# Nanobody mutations at the surface of a PqqD family protein

The target is a PqqD family protein from a Deltaproteobacteria bacterium. Its binding site spans a strand, a neighboring helix with several acidic residues, and an arginine-rich stretch near the N-terminus.

Target sequence: MRDPPERRNPVKQECERFSPDTIVQATPGKTFSAVEDEVVILDLEKGTYFALDEVGRFVWERLQAPKGVEELEAAILETYEVEPDVCRNDLLELLADLDRQGLIEIVE

Starting nanobody: QVQLQESGGGLVQPGGSLRLSCAASGTDLSKNSNGWYRQAPGKERELVASITSYNIKLYAESVEGRFTISRDNVKNTLYLQMNSLKPEDTAMYYCRDEDYGSWGQGTQVTVSS

In silico complex, binder last:
Amino acid sequence: MRDPPERRNPVKQECERFSPDTIVQATPGKTFSAVEDEVVILDLEKGTYFALDEVGRFVWERLQAPKGVEELEAAILETYEVEPDVCRNDLLELLADLDRQGLIEIVE
Amino acid sequence: QVQLQESGGGLVQPGGSLRLSCAASGTDLSKNSNGWYRQAPGKERELVASITSYNIKLYAESVEGRFTISRDNVKNTLYLQMNSLKPEDTAMYYCRDEDYGSWGQGTQVTVSS
Repeated sequence: MRDPPERRNPVKQECERFSPDTIVQATPGKTFSAVEDEVVILDLEKGTYFALDEVGRFVWERLQAPKGVEELEAAILETYEVEPDVCRNDLLELLADLDRQGLIEIVE
Repeated sequence: QVQLQESGGGLVQPGGSLRLSCAASGTDLSKNSNGWYRQAPGKERELVASITSYNIKLYAESVEGRFTISRDNVKNTLYLQMNSLKPEDTAMYYCRDEDYGSWGQGTQVTVSS
């Protein structure tokens, strides 16, 4: 019998890949379509698809070209009512999730 | 300790709808990734849909836009809305807290004419 599991997805470690100066972009070649206030992104190789909510779509659409993390944060703060510290943390975690799913990449 | 309890399964005719619920305790679903899996007799358990803490939703292509995963953070409950059900959707459905690796006991969905 396994011990009760600890949390397996430590958010802080994954966020370390992203600094304010990090440049990211959407992984090239993904097929996607807007549906209402969301975006749907197809992964034909895995036989799955992703749906991102309004904020995720906002970020996804801007990442169709390389963007800095600080630049994305500023765009979110300008568009939505959110505290800057909350915005920074939520953005970094969203980017970490997108990266884990192969939807974005860091540009060197 | 994480506990997950599914409900809402049952017998339904093809084309029908069901809404599955997964009530959680010992974890805050809003801070985790969570998913619905299904297992038909003689088959391996497969992912149906998942949702991250930042609302990235992932679906198996086999559900063809017929299912919607959602989460109610006030009730700490994960949902799966299943529309246009087909006989091939017949399976035991399980919820999972992906961050803890915990499973519910499952709820049976049977689609039969």

Residues are numbered sequentially along each chain, without an antibody numbering scheme. All structures and binding effects here are predictions from modelled interfaces, not measurements.

Initially, the binder's CDR2 pairs with the target's strand around Y49 and A51 and touches the helix from D90 to L98, while CDR3 meets the N-terminal stretch. Each trial mutates the running best, beginning with this design.

## Trial 1: K57D

With K57D, is binding to the target tightened or loosened?

Prediction: Loosened, by the look of it. The binder's K57, in CDR2, shares a backbone hydrogen bond with target A51. With aspartate, no reliable binding pose emerges. The charge reversal may matter, but a backbone contact alone does not explain the loss.

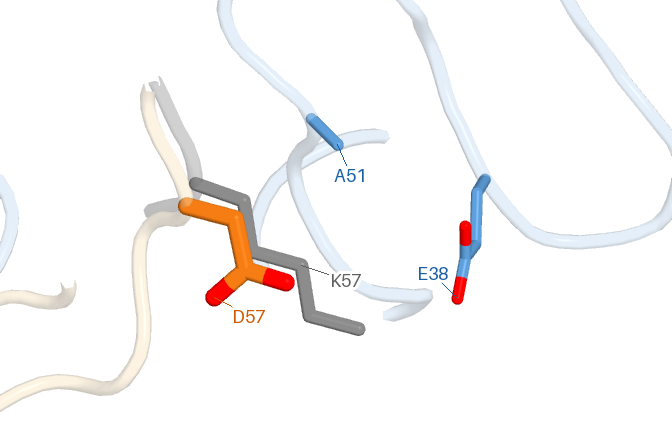
K57D near target E38 and A51, with the old side chain gray, the new one orange and target residues blue. Only one of the repeated predictions is pictured each time, with dashes for its possible hydrogen bonds; some don't hold up in repeat predictions, and the text doesn't count them.

## Trial 2: Y100D

Is this nanobody a worse binder after Y100D than the running best is?

Prediction: No, it binds about the same. The CDR3 tyrosine rests against target P5, E6 and R7, whereas aspartate makes no lasting contact. That packing seems to contribute little. Y100 stays.

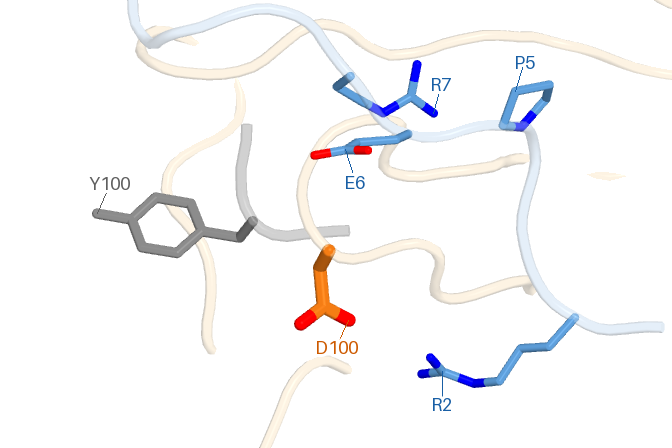
Y100D near target R2, P5, E6 and R7.

## Trial 3: L58F

Does binding survive L58F intact?

Prediction: No, it weakens sharply. The binder's L58, in CDR2, lies against target T48 and F50. Phenylalanine leaves no dependable pose, suggesting that its rigid ring suits this strand surface poorly.

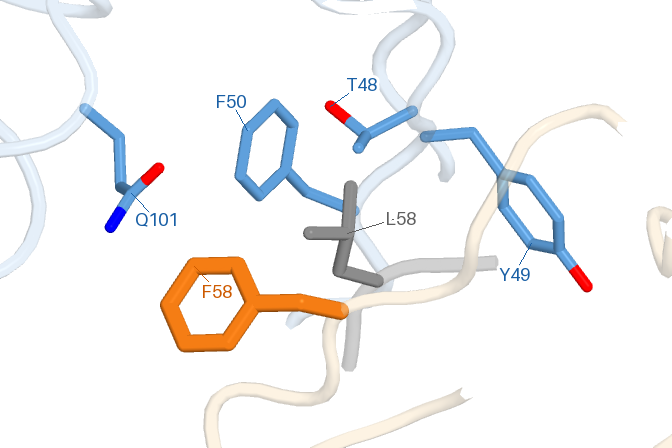
L58F beside target T48, Y49, F50 and Q101.

## Trial 4: D99W

With D99W, is binding tightened or loosened?

Prediction: Seemingly neither. The CDR3 aspartate only grazes target R7, R8 and N9, while tryptophan packs against R8, N9 and P10. The extra contact brings no evident gain, and D99 stays.

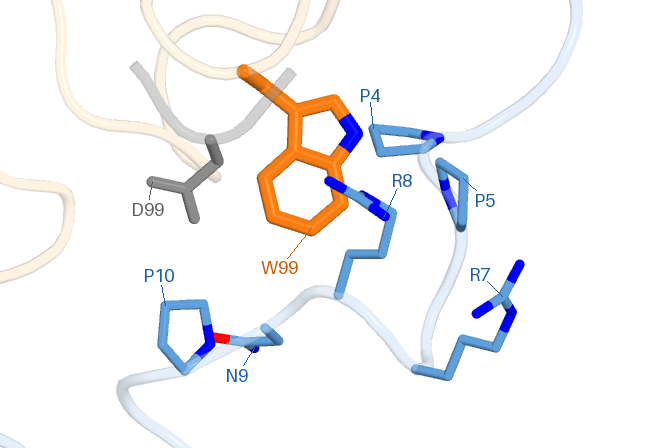
D99W near target P4, P5 and R7 through P10.

## Trial 5: Y54R

Is the nanobody a worse binder after Y54R?

Prediction: No, it binds far better. The CDR2 tyrosine touches target D90 and E93, hydrogen-bonding to E93. Arginine forms salt bridges with both, extends the packing to L94 and D97, and adds a backbone hydrogen bond with D97. A long, flexible, positive side chain plausibly complements this acidic helix. Y54R enters the running best.

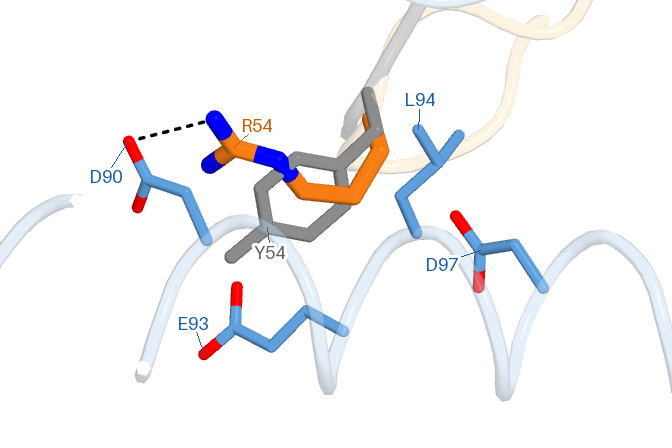
Y54R beside target D90, E93, L94 and D97.

## Trial 6: K31R

Does binding survive K31R intact?

Prediction: Yes, essentially unchanged. Either residue at this CDR1 position makes a backbone hydrogen bond with target R7, and the swap preserves the charge. K31 stays.

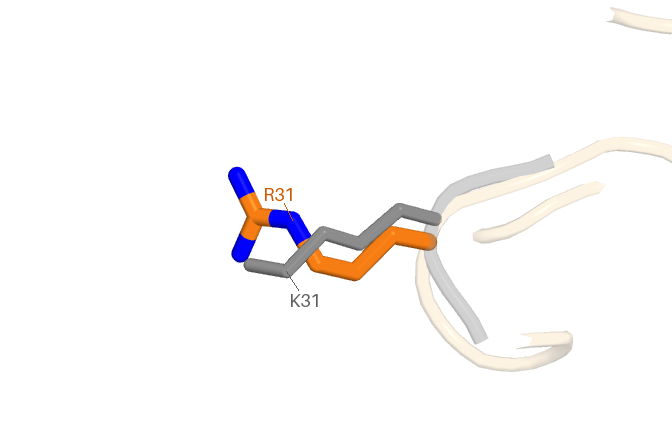
K31R, with no target residue close enough to be drawn.

## Trial 7: Y59T + D99R

With Y59T + D99R, is binding tightened or loosened?

Prediction: Loosened greatly, it appears. In the running best, the binder's Y59 in CDR2 packs against target Y49 and pairs with its backbone. The binder's D99 now has a salt bridge to target R7 and a backbone bond with R8.

The mutant sits differently: T59 pairs with target A51, and R99 touches target V11. Losing the ring or placing positive charge near the target's arginines could each contribute, but this trial cannot separate them.

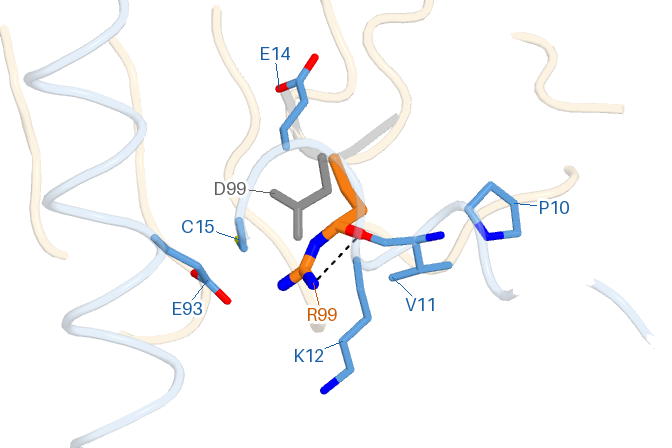
D99R near target P10, V11, K12, E14, C15 and E93, with the old binder laid onto the new pose.

## Trial 8: N32W + R54V

Is the nanobody a worse binder after N32W + R54V?

Prediction: Yes, it binds worse. In CDR1, W32 trades asparagine's hydrogen bond to target R7 for packing. V54 still touches target E93, L94 and D97 but loses arginine's salt bridges and backbone bond. The binder's framework E64 also leaves target Y49. The lost polar contacts are a plausible cause, though neither mutation is isolated.

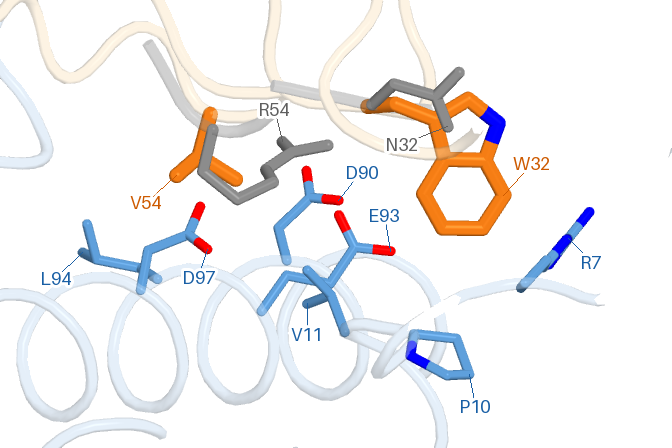
N32W + R54V near target R7, P10, V11, D90, E93, L94 and D97.

## Trial 9: L58E

Does binding survive L58E intact?

Prediction: Yes, and it improves. Glutamate keeps leucine's packing against target T48 and F50, adding a hydrogen bond to T48 and a salt bridge with K46. Its carbon chain apparently covers the strand while its charged tip finds polar partners. L58E joins Y54R in the running best.

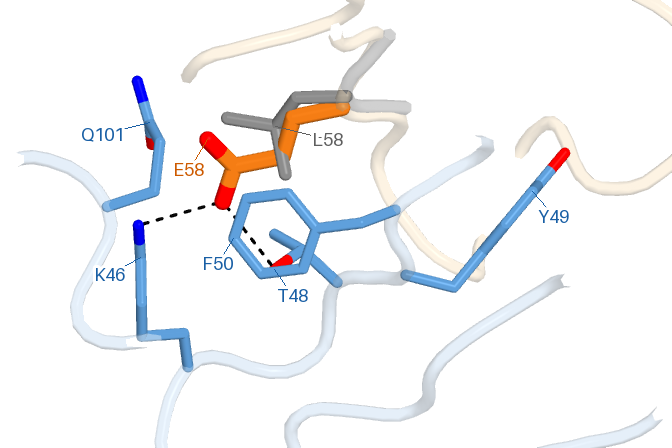
L58E beside target K46, T48, Y49, F50 and Q101.

## Trial 10: E58F

With E58F, is binding tightened or loosened?

Prediction: Loosened severely, by the look of it. Phenylalanine cannot reproduce glutamate's bonds to target K46 and T48, and no credible pose is found. Since it also fares badly against leucine, lost charge is probably only part of the reason.

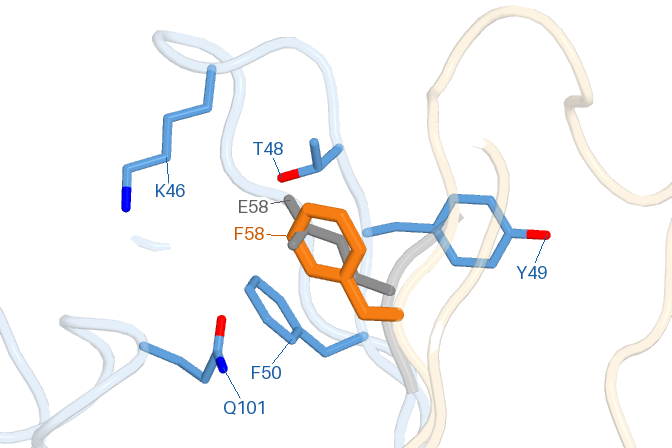
E58F beside target K46, T48, Y49, F50 and Q101.

## Trial 11: Y59R

Is the nanobody a worse binder after Y59R?

Prediction: Yes, it binds worse. Arginine preserves the backbone pairing with target Y49 but loses tyrosine's packing against it. The binder's framework E61 now touches Y49, apparently without compensating. The ring itself therefore seems useful, and Y59 stays.

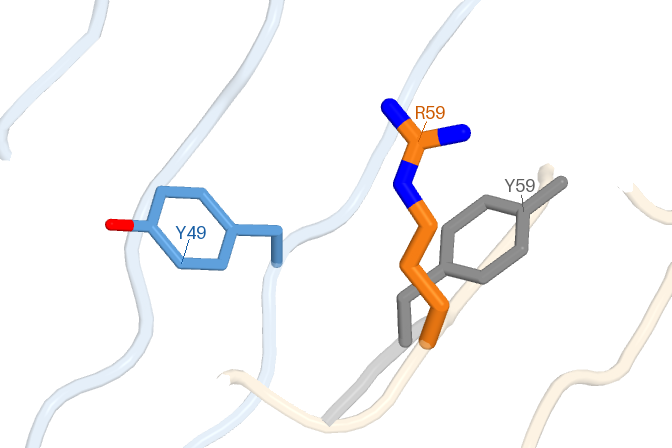
Y59R beside target Y49.

## Trial 12: E58Y

Does binding survive E58Y intact?

Prediction: No, it weakens drastically. Glutamate's contacts with target K46, T48 and F50 give way to a model with no trustworthy pose. Tyrosine's hydroxyl seems no substitute for a carboxylate on a flexible chain.

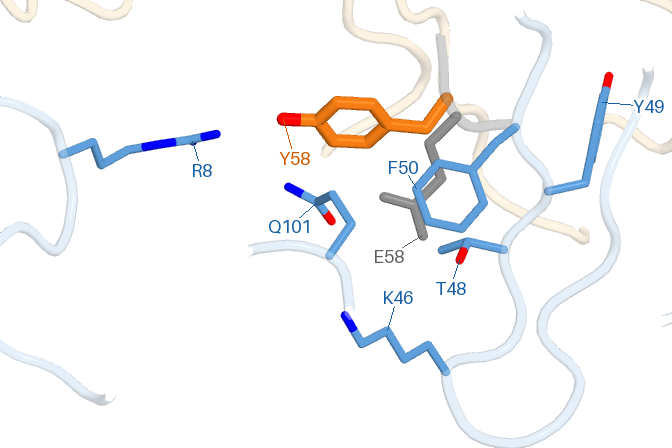
E58Y near target R8, K46, T48, Y49, F50 and Q101.

## Trial 13: N32E + Y100F

With N32E + Y100F, is binding tightened or loosened?

Prediction: Seemingly neither. The binder's N32 has no stable target contact in the running best, and glutamate gains none. F100 packs against target R7, where Y100 merely brushes R8. Both positions look peripheral, and neither mutation is kept.

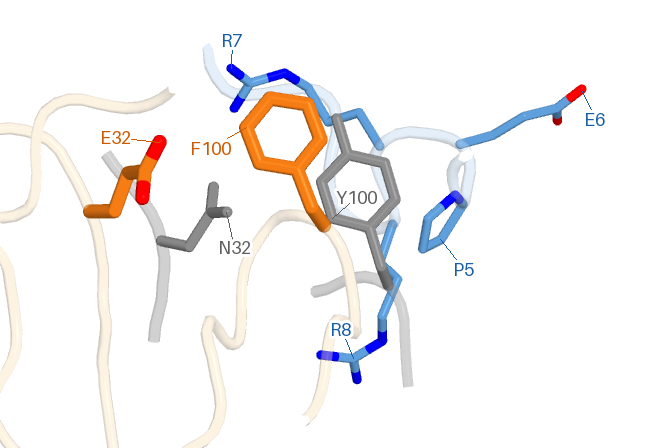
N32E + Y100F near target P5, E6, R7 and R8.

## Trial 14: E58W

Is the nanobody a worse binder after E58W?

Prediction: Yes, it binds worse. Tryptophan packs against target T48 and F50 but loses the salt bridge to K46 and hydrogen bond to T48. Elsewhere, the binder's R54, E61 and E64 lose contacts with target D97, G47 and Y49, respectively, while its N55 and K57 gain contacts with target D53 and A51.

This largest ring retains a pose, so size alone cannot explain the results for phenylalanine and tyrosine. E58 stays.

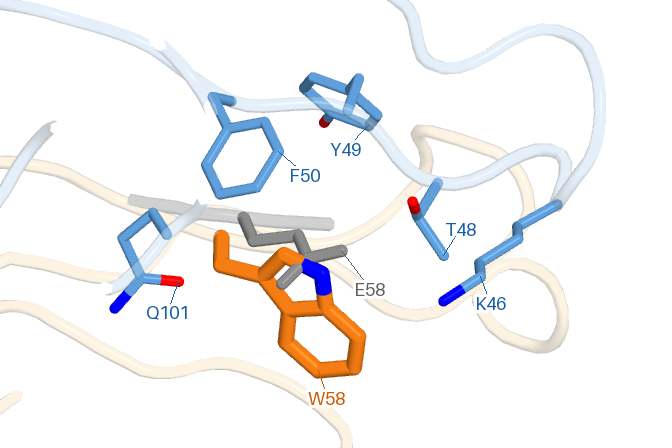
E58W beside target K46, T48, Y49, F50 and Q101.

## Trial 15: R54Y

Does binding survive R54Y intact?

Prediction: No, it weakens. The restored tyrosine touches target D90 and E93 but lacks arginine's salt bridges and its contacts with L94 and D97. This supports the value of R54 alongside the binder's E58.

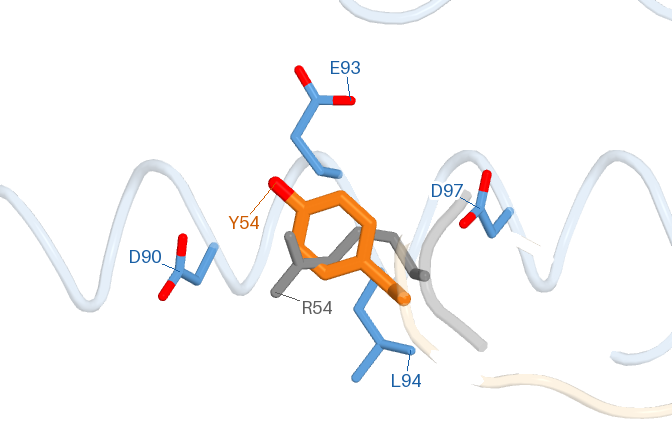
R54Y beside target D90, E93, L94 and D97.

## Trial 16: R54Q + Y100S

With R54Q + Y100S, is binding tightened or loosened?

Prediction: Neither, it seems. Q54 gives up the salt bridges but hydrogen-bonds to target E93 and packs against E93 and L94. S100 loses tyrosine's faint contact with target R8. A flexible hydrogen-bond donor may thus suffice at position 54, although the paired mutation leaves this uncertain. The running best stands.

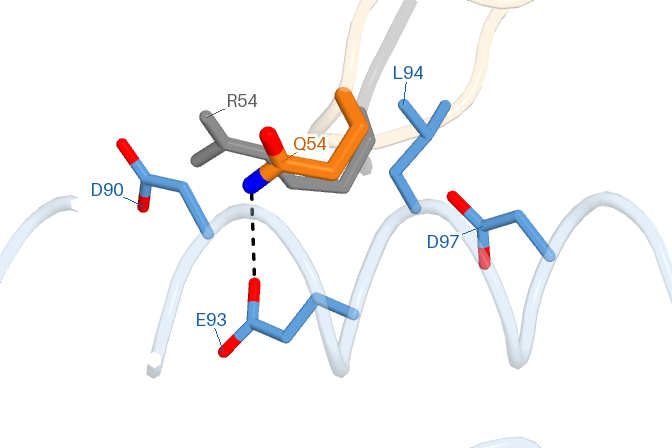
R54Q beside target D90, E93, L94 and D97.

## Trial 17: Y100F

Is the nanobody a worse binder after Y100F alone?

Prediction: No, it binds about the same. Phenylalanine lies against target P5, E6 and R7, replacing a glancing contact with R8. Again, packing here seems to count for little, and Y100 stays.

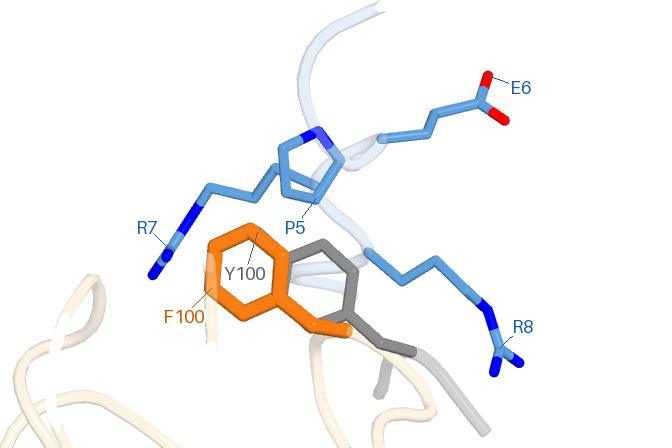
Y100F near target P5, E6, R7 and R8.

## Trial 18: S53R + I56V

Does binding survive S53R + I56V intact?

Prediction: Yes, and it improves. In CDR2, S53 scarcely reaches target D97, whereas R53 forms a salt bridge with it and packs against V11 and E93, despite the like charge of target R100 nearby. V56 keeps isoleucine's contacts with target L52 and L98 but loses L94 and D97.

The binder also gains a hydrogen bond from S33 to target R100, and its D99 and Y100 pack against target R7 and P5, respectively. The new salt bridge may help, but neither mutation can be credited alone. Both are carried forward.

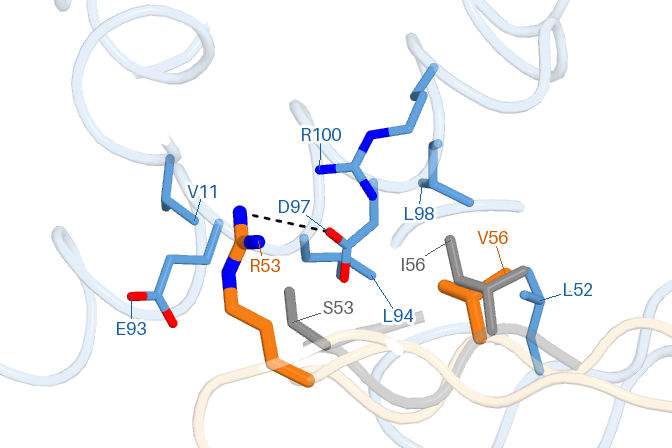
S53R + I56V near target V11, L52, E93, L94, D97, L98 and R100.

## The resulting design

The best design overall carries S53R + Y54R + I56V + L58E. It has a confidently modelled interface and is predicted to bind far better than the starting nanobody.

Final sequence: QVQLQESGGGLVQPGGSLRLSCAASGTDLSKNSNGWYRQAPGKERELVASITRRNVKEYAESVEGRFTISRDNVKNTLYLQMNSLKPEDTAMYYCRDEDYGSWGQGTQVTVSS

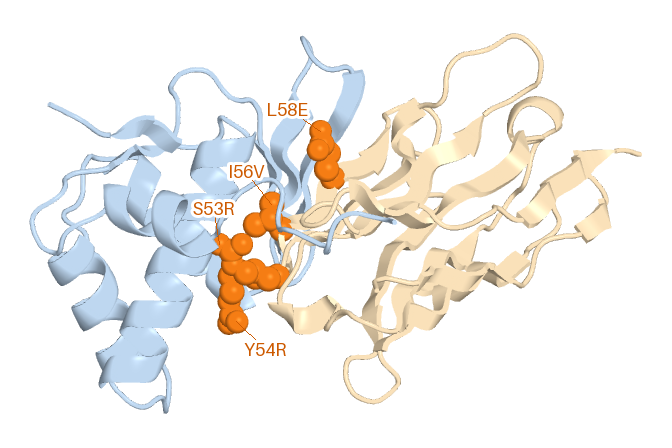
The final complex, with the target pale blue, the binder pale orange and side chains that differ from the start as orange spheres.

## What this target wants from a binder

The predictions favor an interface carried by CDR2. Against the target's acidic helix at D90, E93 and D97, they favor a long, flexible, polar side chain at binder position 54: arginine, or possibly glutamine. R53 is favored in combination with V56, which provides nonpolar contact with target L52 and L98.

Along the strand, they favor preserving the backbone pairing of binder K57, Y59 and E61, with a tyrosine ring at 59 against target Y49. At binder position 58, glutamate combines packing with polar bonds to target K46 and T48.

They disfavor aromatic rings at 58, aspartate at 57, arginine at 59 and tyrosine at 54, as well as the pairs Y59T + D99R and N32W + R54V. Extra packing from CDR3 against the target's N-terminal stretch brings no clear predicted gain.